# Fitting a helical minibinder to a DUF302 protein

How does a small protein grip a surface where greasy rings lie among charges? It must shield the rings from water while leaving the charged groups with water or a suitable partner. That is the problem posed by our target, a DUF302 domain-containing protein from Pseudomonadota.

Target sequence: MRHLLTGLLLTLGLAFSAHAEEAADNGIQRFDISQTVVKMPLEEGVSVDDAMDFMRSKAAELNMKIVAHQPVSEELKARGVDSGPLHIMQFCNPGDAHRMVMHNAIFAAYMPCRIALVEDSEGKTWLMMLDLNLLIDNTPLPPDMEEMARGINDKLLRIMEAGAKGAF

Starting 76-residue binder: MTESEFNRLLMKALKEHADDVKNRDDFADFVRRLAKASGAKGIDVDEYVKHYDSVMVAVQQSLDEKKGLYLKALNA

Predicted complex (target, then binder):
Amino acid sequence: MRHLLTGLLLTLGLAFSAHAEEAADNGIQRFDISQTVVKMPLEEGVSVDDAMDFMRSKAAELNMKIVAHQPVSEELKARGVDSGPLHIMQFCNPGDAHRMVMHNAIFAAYMPCRIALVEDSEGKTWLMMLDLNLLIDNTPLPPDMEEMARGINDKLLRIMEAGAKGAF
Amino acid sequence: MTESEFNRLLMKALKEHADDVKNRDDFADFVRRLAKASGAKGIDVDEYVKHYDSVMVAVQQSLDEKKGLYLKALNA
Repeated sequence: MRHLLTGLLLTLGLAFSAHAEEAADNGIQRFDISQTVVKMPLEEGVSVDDAMDFMRSKAAELNMKIVAHQPVSEELKARGVDSGPLHIMQFCNPGDAHRMVMHNAIFAAYMPCRIALVEDSEGKTWLMMLDLNLLIDNTPLPPDMEEMARGINDKLLRIMEAGAKGAF
Repeated sequence: MTESEFNRLLMKALKEHADDVKNRDDFADFVRRLAKASGAKGIDVDEYVKHYDSVMVAVQQSLDEKKGLYLKALNA
């Protein structure tokens, strides 16, 4: 099968391997979730605090309101749990969000847009975000809504780049 | 010092001295003096001033978050 990939096998396929292709034949197809994510490493010398400050600055420039910051790793450290950096920052332009939801309420499940700052198992720190273009490419939208949604994704990419590079 | 290193230094210095920067002229002077003191070369002060509004919003947001955490600790 074209899509019945070994990458998905270990999560779902192994659970159904005794009945083989019949679980895969139920018509459900799954994507590797890593394909939905865009990421950039923090450049050398860019600290976690630097990255967040430059994301704040770029978001302000682009009129993207920061609606939440979840300092997950700091909460874990306060409870005595060792953790590498893990922060989730949430961004919203309320007018854009309202227009998306008015078109299709399902978009509320993807809001607010998030950029995660996370250390991987090899000690490298990344900024990561959902690639909204994947959703846009697979959903019929009126042209003005498509342009707005792609513009939101572009703004988030610019915010992430500013954070990763320590740039205004 | 590279411009990237200078940008990080500037952001940190603004967080420590935000009260000294009340307008664009203060910001320009702050950037100019910091570039001189740090030995950073090739800093276009007029280009930096274009970022004044967004940078100072970011500085204030960062300071507000730190203050909020401190107030939570006092009330725990």

All structures and outcomes here are computed, and none is measured. Edits are always to the binder, and each round is compared with the baseline, the best design so far.

At the start, the binder's first and third helices meet around the target's terminal F168. The first also reaches target D50, D53 and F54, while the third runs past target R56, A60 and E61.

## L10I + V57A

What happens if we reshape one hydrophobic side chain and shorten another? L10I + V57A is predicted to bind much worse. In the first helix, I10 still touches target F168, but in the third, A57 loses valine's contact with target A60. Neighbouring binder residues S54, V55 and A58 also lose contacts. Looser packing along the third helix may outweigh the hydrogen bonds gained elsewhere, though neither edit is tested alone.

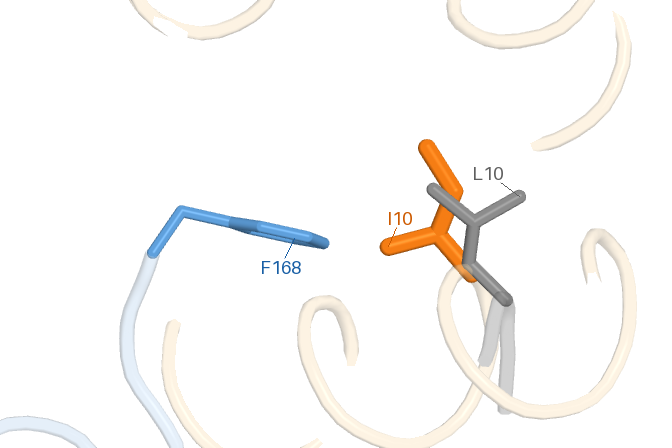
L10I beside target F168, with the old side chain gray, the new one orange and target residues blue. The close-ups each come from a single predicted structure, whose polar contacts are dashed; the text goes by what most predictions agree on, which may be fewer bonds.

## S4D + R8F

Can the first helix take an acid and an aromatic ring? S4D + R8F is expected to reduce affinity sharply, and the binder has no reliable placement. S4 only grazed the target, whereas R8 formed a salt bridge with target D50 and a hydrogen bond to the backbone of target G45. Phenylalanine can make neither, so it is the likelier culprit.

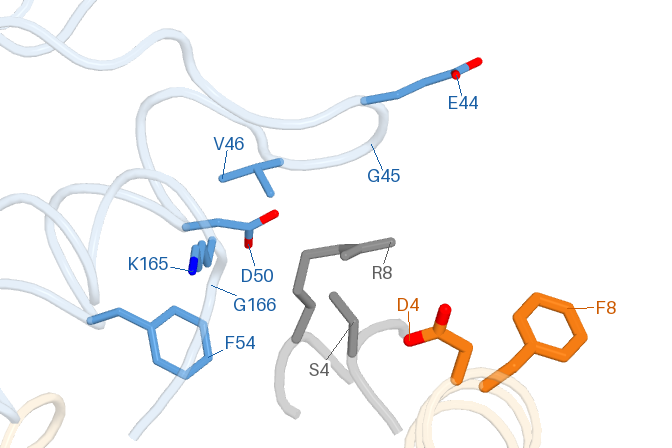
S4D + R8F laid onto the earlier pose, near target G45, D50 and K165.

## M11S + V57L

Suppose one helix gives up bulk while the other gains it? M11S + V57L comes out far behind in the prediction, with no trustworthy pose. M11 lay against target D53, F54 and F168, a span serine is too short to cover. Leucine might also crowd target A60, where V57 rested, but the two effects cannot be separated here.

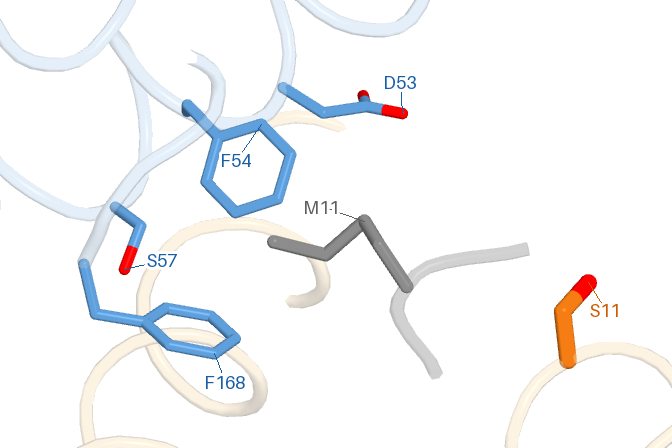
M11S laid onto the earlier pose, with target D53, F54, S57 and F168.

## Q61N

How much can one methylene group matter? For Q61N, the predicted effect is strongly negative. Q61, in the third helix, only brushed target R56 and I66, and N61 makes no lasting contact. Binder E65 stops packing against target H69, while binder N7 gains a hydrogen bond to the backbone of target G166. These small changes do not explain so large a loss.

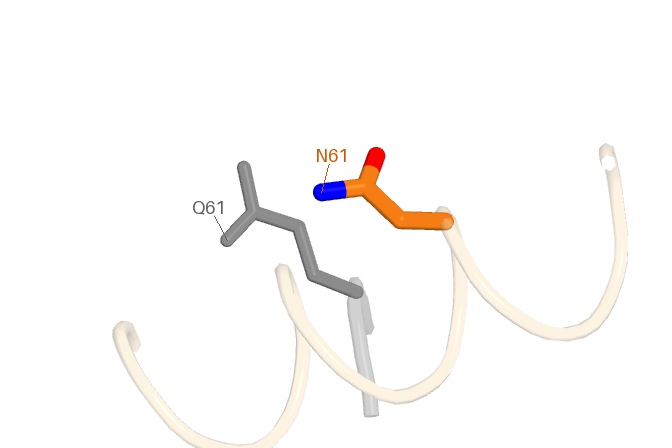
Q61N with the old binder laid onto the new pose, and no target residue close enough to draw.

## V55I

And if we lengthen a valine by one carbon? V55I is predicted to bind better and becomes the baseline. Both side chains pack against target F168 from the third helix. Isoleucine keeps valine's branching near the backbone and probably fills the space beside the ring more fully. Binder N7 again bonds to target G166, but that also happened in two losing rounds, so it is unlikely to be the whole explanation.

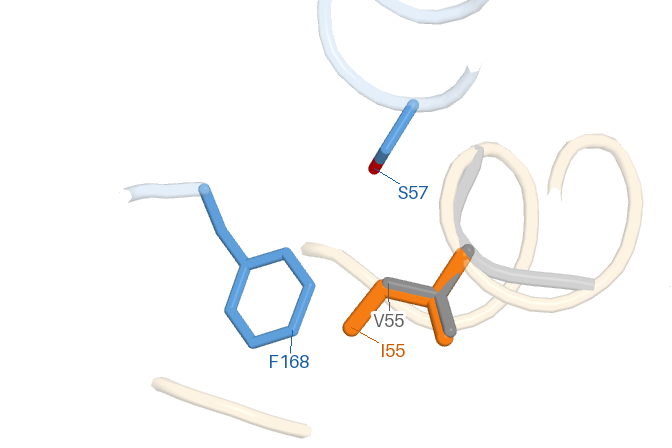
V55I with target S57 and F168.

## M11A

Will alanine, a good helix former, serve in place of methionine? M11A is computed to be highly unfavorable. Where M11 reached target D53, F54 and F168, a methyl group is left, and no dependable pose emerges. This edit stands alone, so the loss belongs to position 11, presumably because it uncovers the two rings.

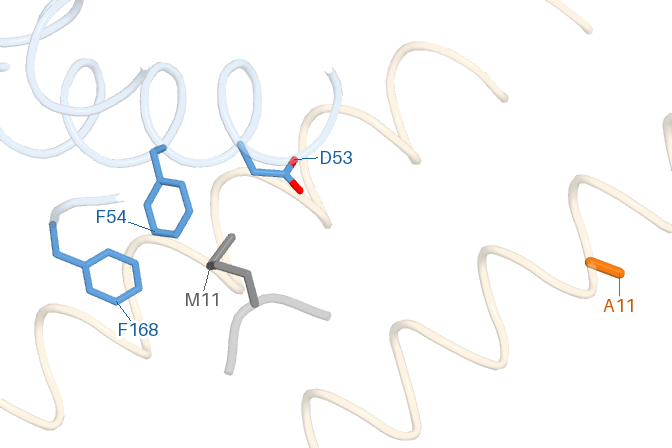
M11A laid onto the earlier pose, with target D53, F54 and F168.

## S4E + K12F

What about making the first helix more acidic and more aromatic this way? S4E + K12F is expected to reduce affinity greatly. In this baseline, S4 hydrogen-bonds to the backbone of target K165. E4 gives that up and sits near target E43, where like charges probably repel. Neither K12 nor F12 holds a steady contact here, though removing lysine also makes the binder more negative near an acidic patch.

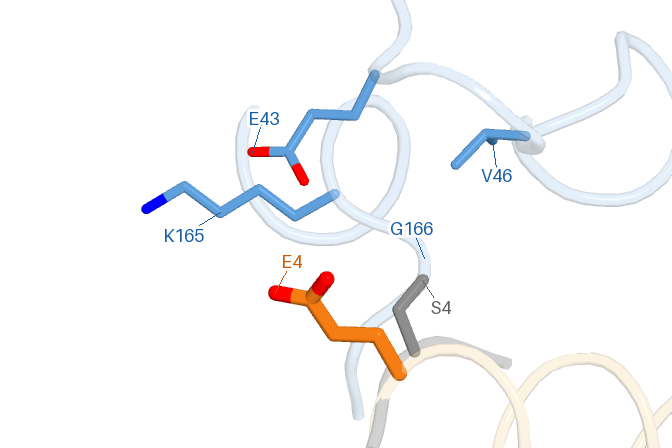
S4E with target E43, V46, K165 and G166.

## R8Q + K15N

Can neutral amides stand in for positive charges? With R8Q + K15N, the design is predicted to bind far worse, and its placement becomes uncertain. R8 paired with target D50, and K15 with target D53. Amides can donate hydrogen bonds, but these are shorter and uncharged, so the first helix forfeits both salt bridges.

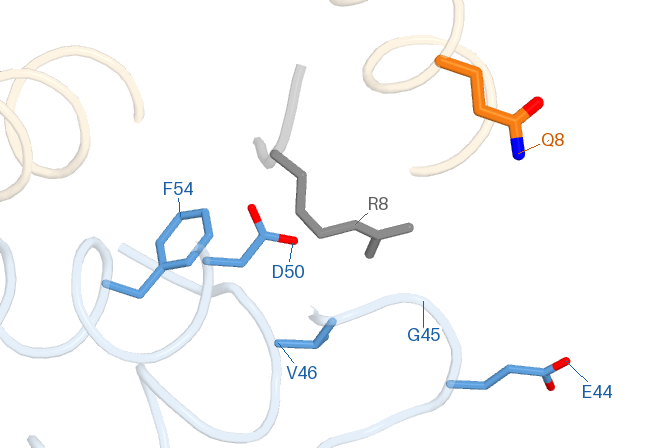
R8Q laid onto the earlier pose, with target G45, V46, D50 and F54.

## N7L + I55L

Does a leucine in each helix help? N7L + I55L comes out behind in the prediction. L7 keeps asparagine's contacts with target F54 and F168 and adds A167, but cannot hydrogen-bond to target G166. L55 still touches target F168. Binder S4 also loses its bond to target K165, and binder R8 loses some packing, suggesting that extra hydrophobic contact does not repay a disturbed first helix.

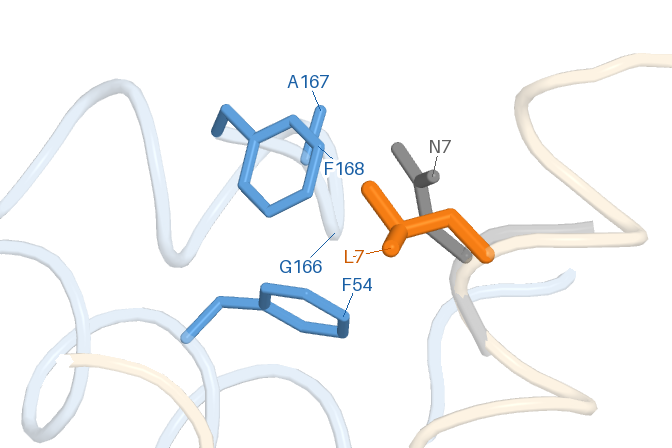
N7L with target F54, G166, A167 and F168.

## H51R + S54A

What if the third helix gains an arginine and loses a hydroxyl? The predicted effect of H51R + S54A is large and negative. H51 lay against target F168, and S54 against target A60 and E61. The variant has no convincing pose, so we cannot tell whether arginine's bulky tip or the loss of serine is responsible.

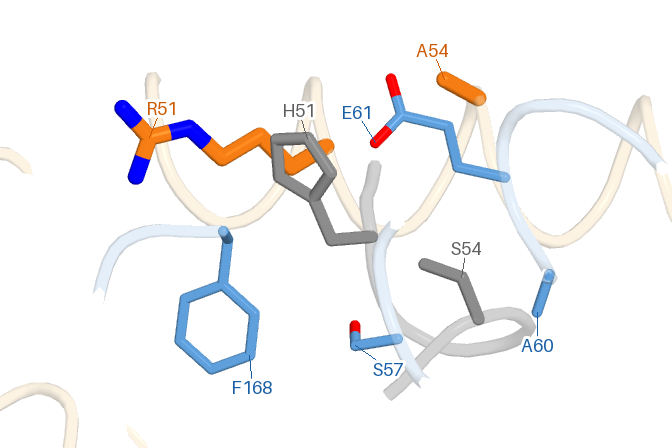
H51R + S54A with target S57, A60, E61 and F168.

## M11H

Could a polar ring do methionine's job? M11H is computed to be very unfavorable. Yet H11 keeps the contacts with target D53, F54 and F168 and adds a hydrogen bond to target S57, while binder K72 gains a salt bridge with target E75. The contacts alone do not account for the loss. Perhaps a rigid, polar ring suits this greasy spot less well than a flexible thioether.

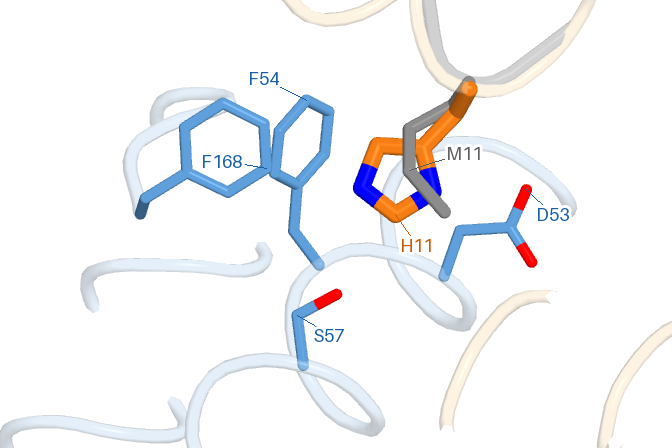
M11H with target D53, F54, S57 and F168.

## M11S + I55V

What follows from shrinking a side chain in each helix? M11S + I55V falls far behind in the prediction, without a reliable pose. Both positions packed against target F168. The starting design docked with V55, so serine is the stronger suspect, in keeping with the result for M11A.

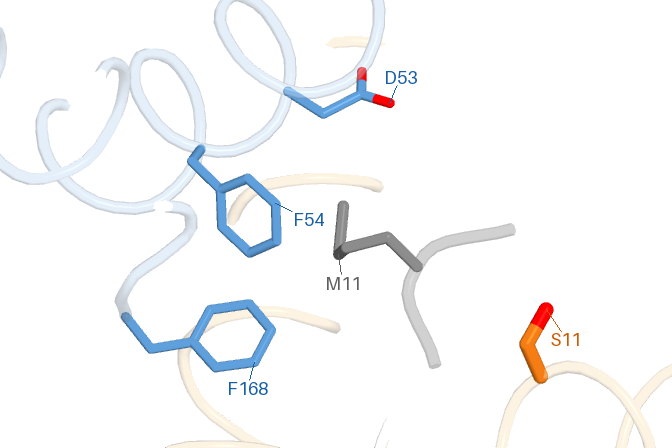
M11S laid onto the earlier pose, with target D53, F54 and F168.

## I55M

Would a longer, unbranched side chain suit position 55? I55M is expected to reduce affinity. M55 still meets target F168, but binder L10 and M11 lose that ring and binder R8 loses target F54. Despite a new hydrogen bond from binder S54 to target S57, methionine seems to disrupt the shared packing that compact isoleucine allows.

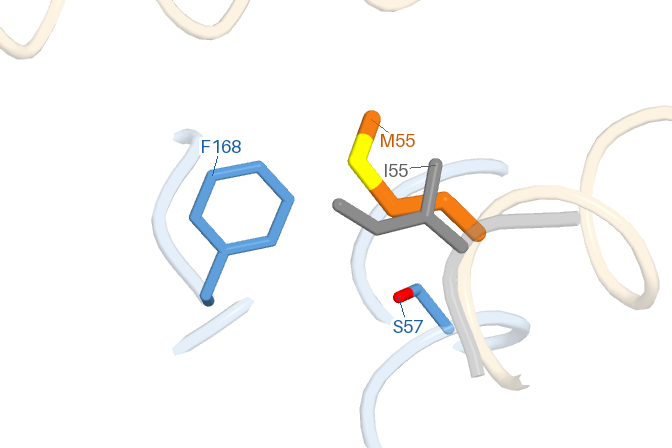
I55M with target S57 and F168.

## A18P + H51K

How do a proline in a loop and a lysine in the third helix fare? A18P + H51K is expected to enhance affinity, and both edits join the baseline. K51 preserves histidine's packing on target F168, adding a hydrogen bond to that residue's backbone and a salt bridge with target E61. These plausibly outweigh the nearby positive charge of target K58. Position 18 has no steady target contact before or after, but proline may stiffen the loop, so lysine cannot take sole credit.

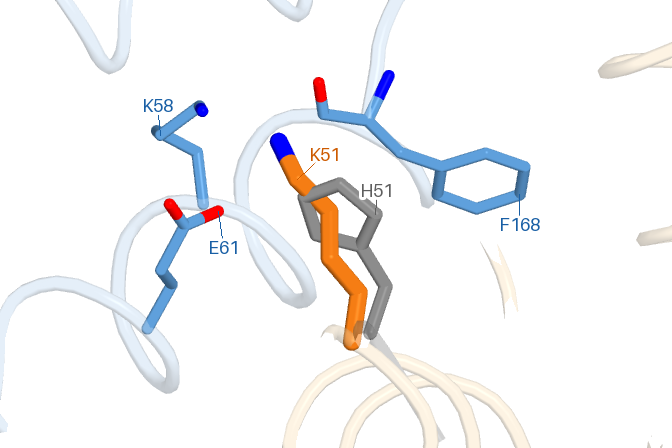
H51K with target K58, E61 and F168.

## S4T + S54T

Are two serines interchangeable with threonines? S4T + S54T is predicted to bind worse. T4 keeps the hydrogen bond to the backbone of target K165, and T54 still rests on target A60 and E61. The unchanged contacts offer no explanation, though threonine is generally less comfortable in a helix.

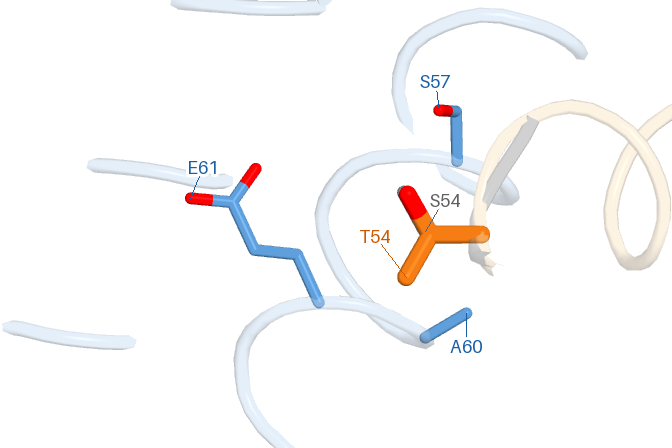
S54T with target S57, A60 and E61.

## Q61D + S62P

Can the third helix accept an aspartate followed by a proline? Q61D + S62P comes out far behind in the prediction. The pose shifts: D61 gains a backbone hydrogen bond with target R56, but P62 loses serine's bond to target D53. Binder E65 loses its salt bridge with target R56 and its hydrogen bond to target H69, and binder L10 leaves target F168. Proline, lacking a backbone NH, may distort the helix.

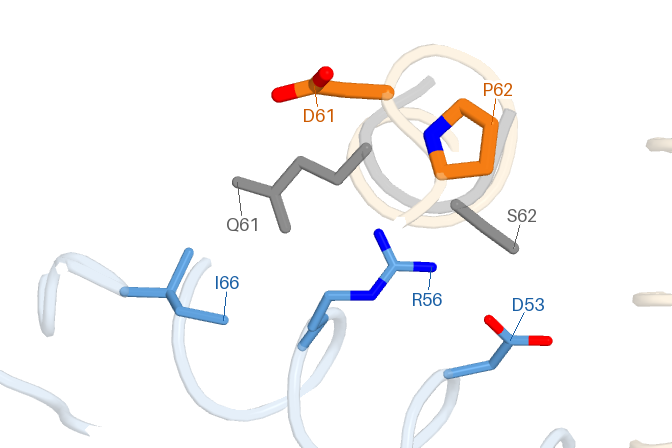
Q61D + S62P with target D53, R56 and I66.

## R8Y

Can tyrosine, with both a ring and a hydroxyl, replace arginine? For R8Y, the predicted effect is heavily negative. Y8 still packs against target D50 and F54, but the salt bridge with D50 disappears, along with the contacts to target G45 and V46. Arginine's charge and reach both appear to matter, consistent with the losses in the pairs containing R8F and R8Q.

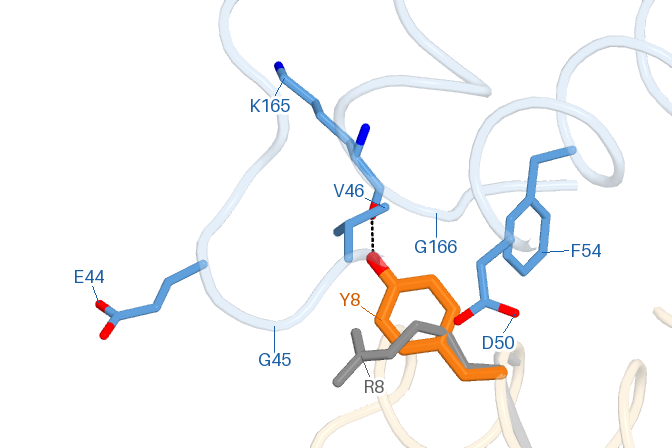
R8Y with target G45, V46, D50 and F54.

## The resulting design

The best design carries A18P + H51K + V55I. It is predicted to bind far better than the start, with a confidently modelled interface.

Final sequence: MTESEFNRLLMKALKEHPDDVKNRDDFADFVRRLAKASGAKGIDVDEYVKKYDSIMVAVQQSLDEKKGLYLKALNA

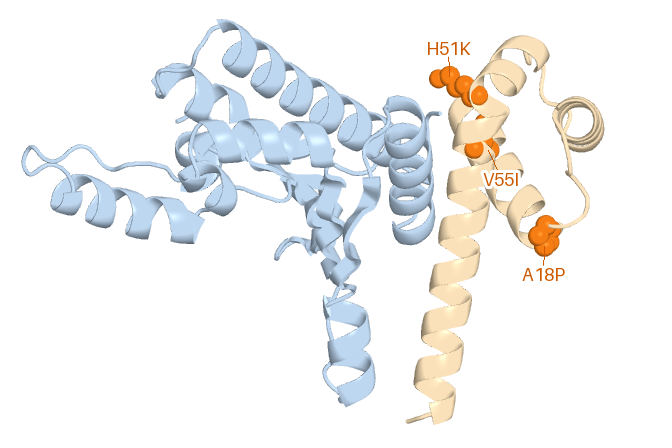
The final complex, with the target pale blue, the binder pale orange and side chains that differ from the start as orange spheres.

So what does this target want? The predictions favor close packing around its F168, supplied by binder N7, L10, M11, Y48, K51 and I55. Position 11 does best with flexible, hydrophobic methionine, and position 55 with compact, branched isoleucine.

Around that core, they favor matched polar groups: binder R8 and K15 facing target D50 and D53, K51 reaching target E61, and E65 meeting target R56 and H69. The binder's small polar S4, N7 and S62 supply hydrogen bonds to target K165, G166 and D53, respectively. Binder S54, V57 and Q61 are best left as they are.

The predictions argue against small or polar residues at binder position 11, neutral ones at 8 and methionine at 55. Less certainly, since these came in pairs, they discourage an acid at 4 and a proline within the third helix.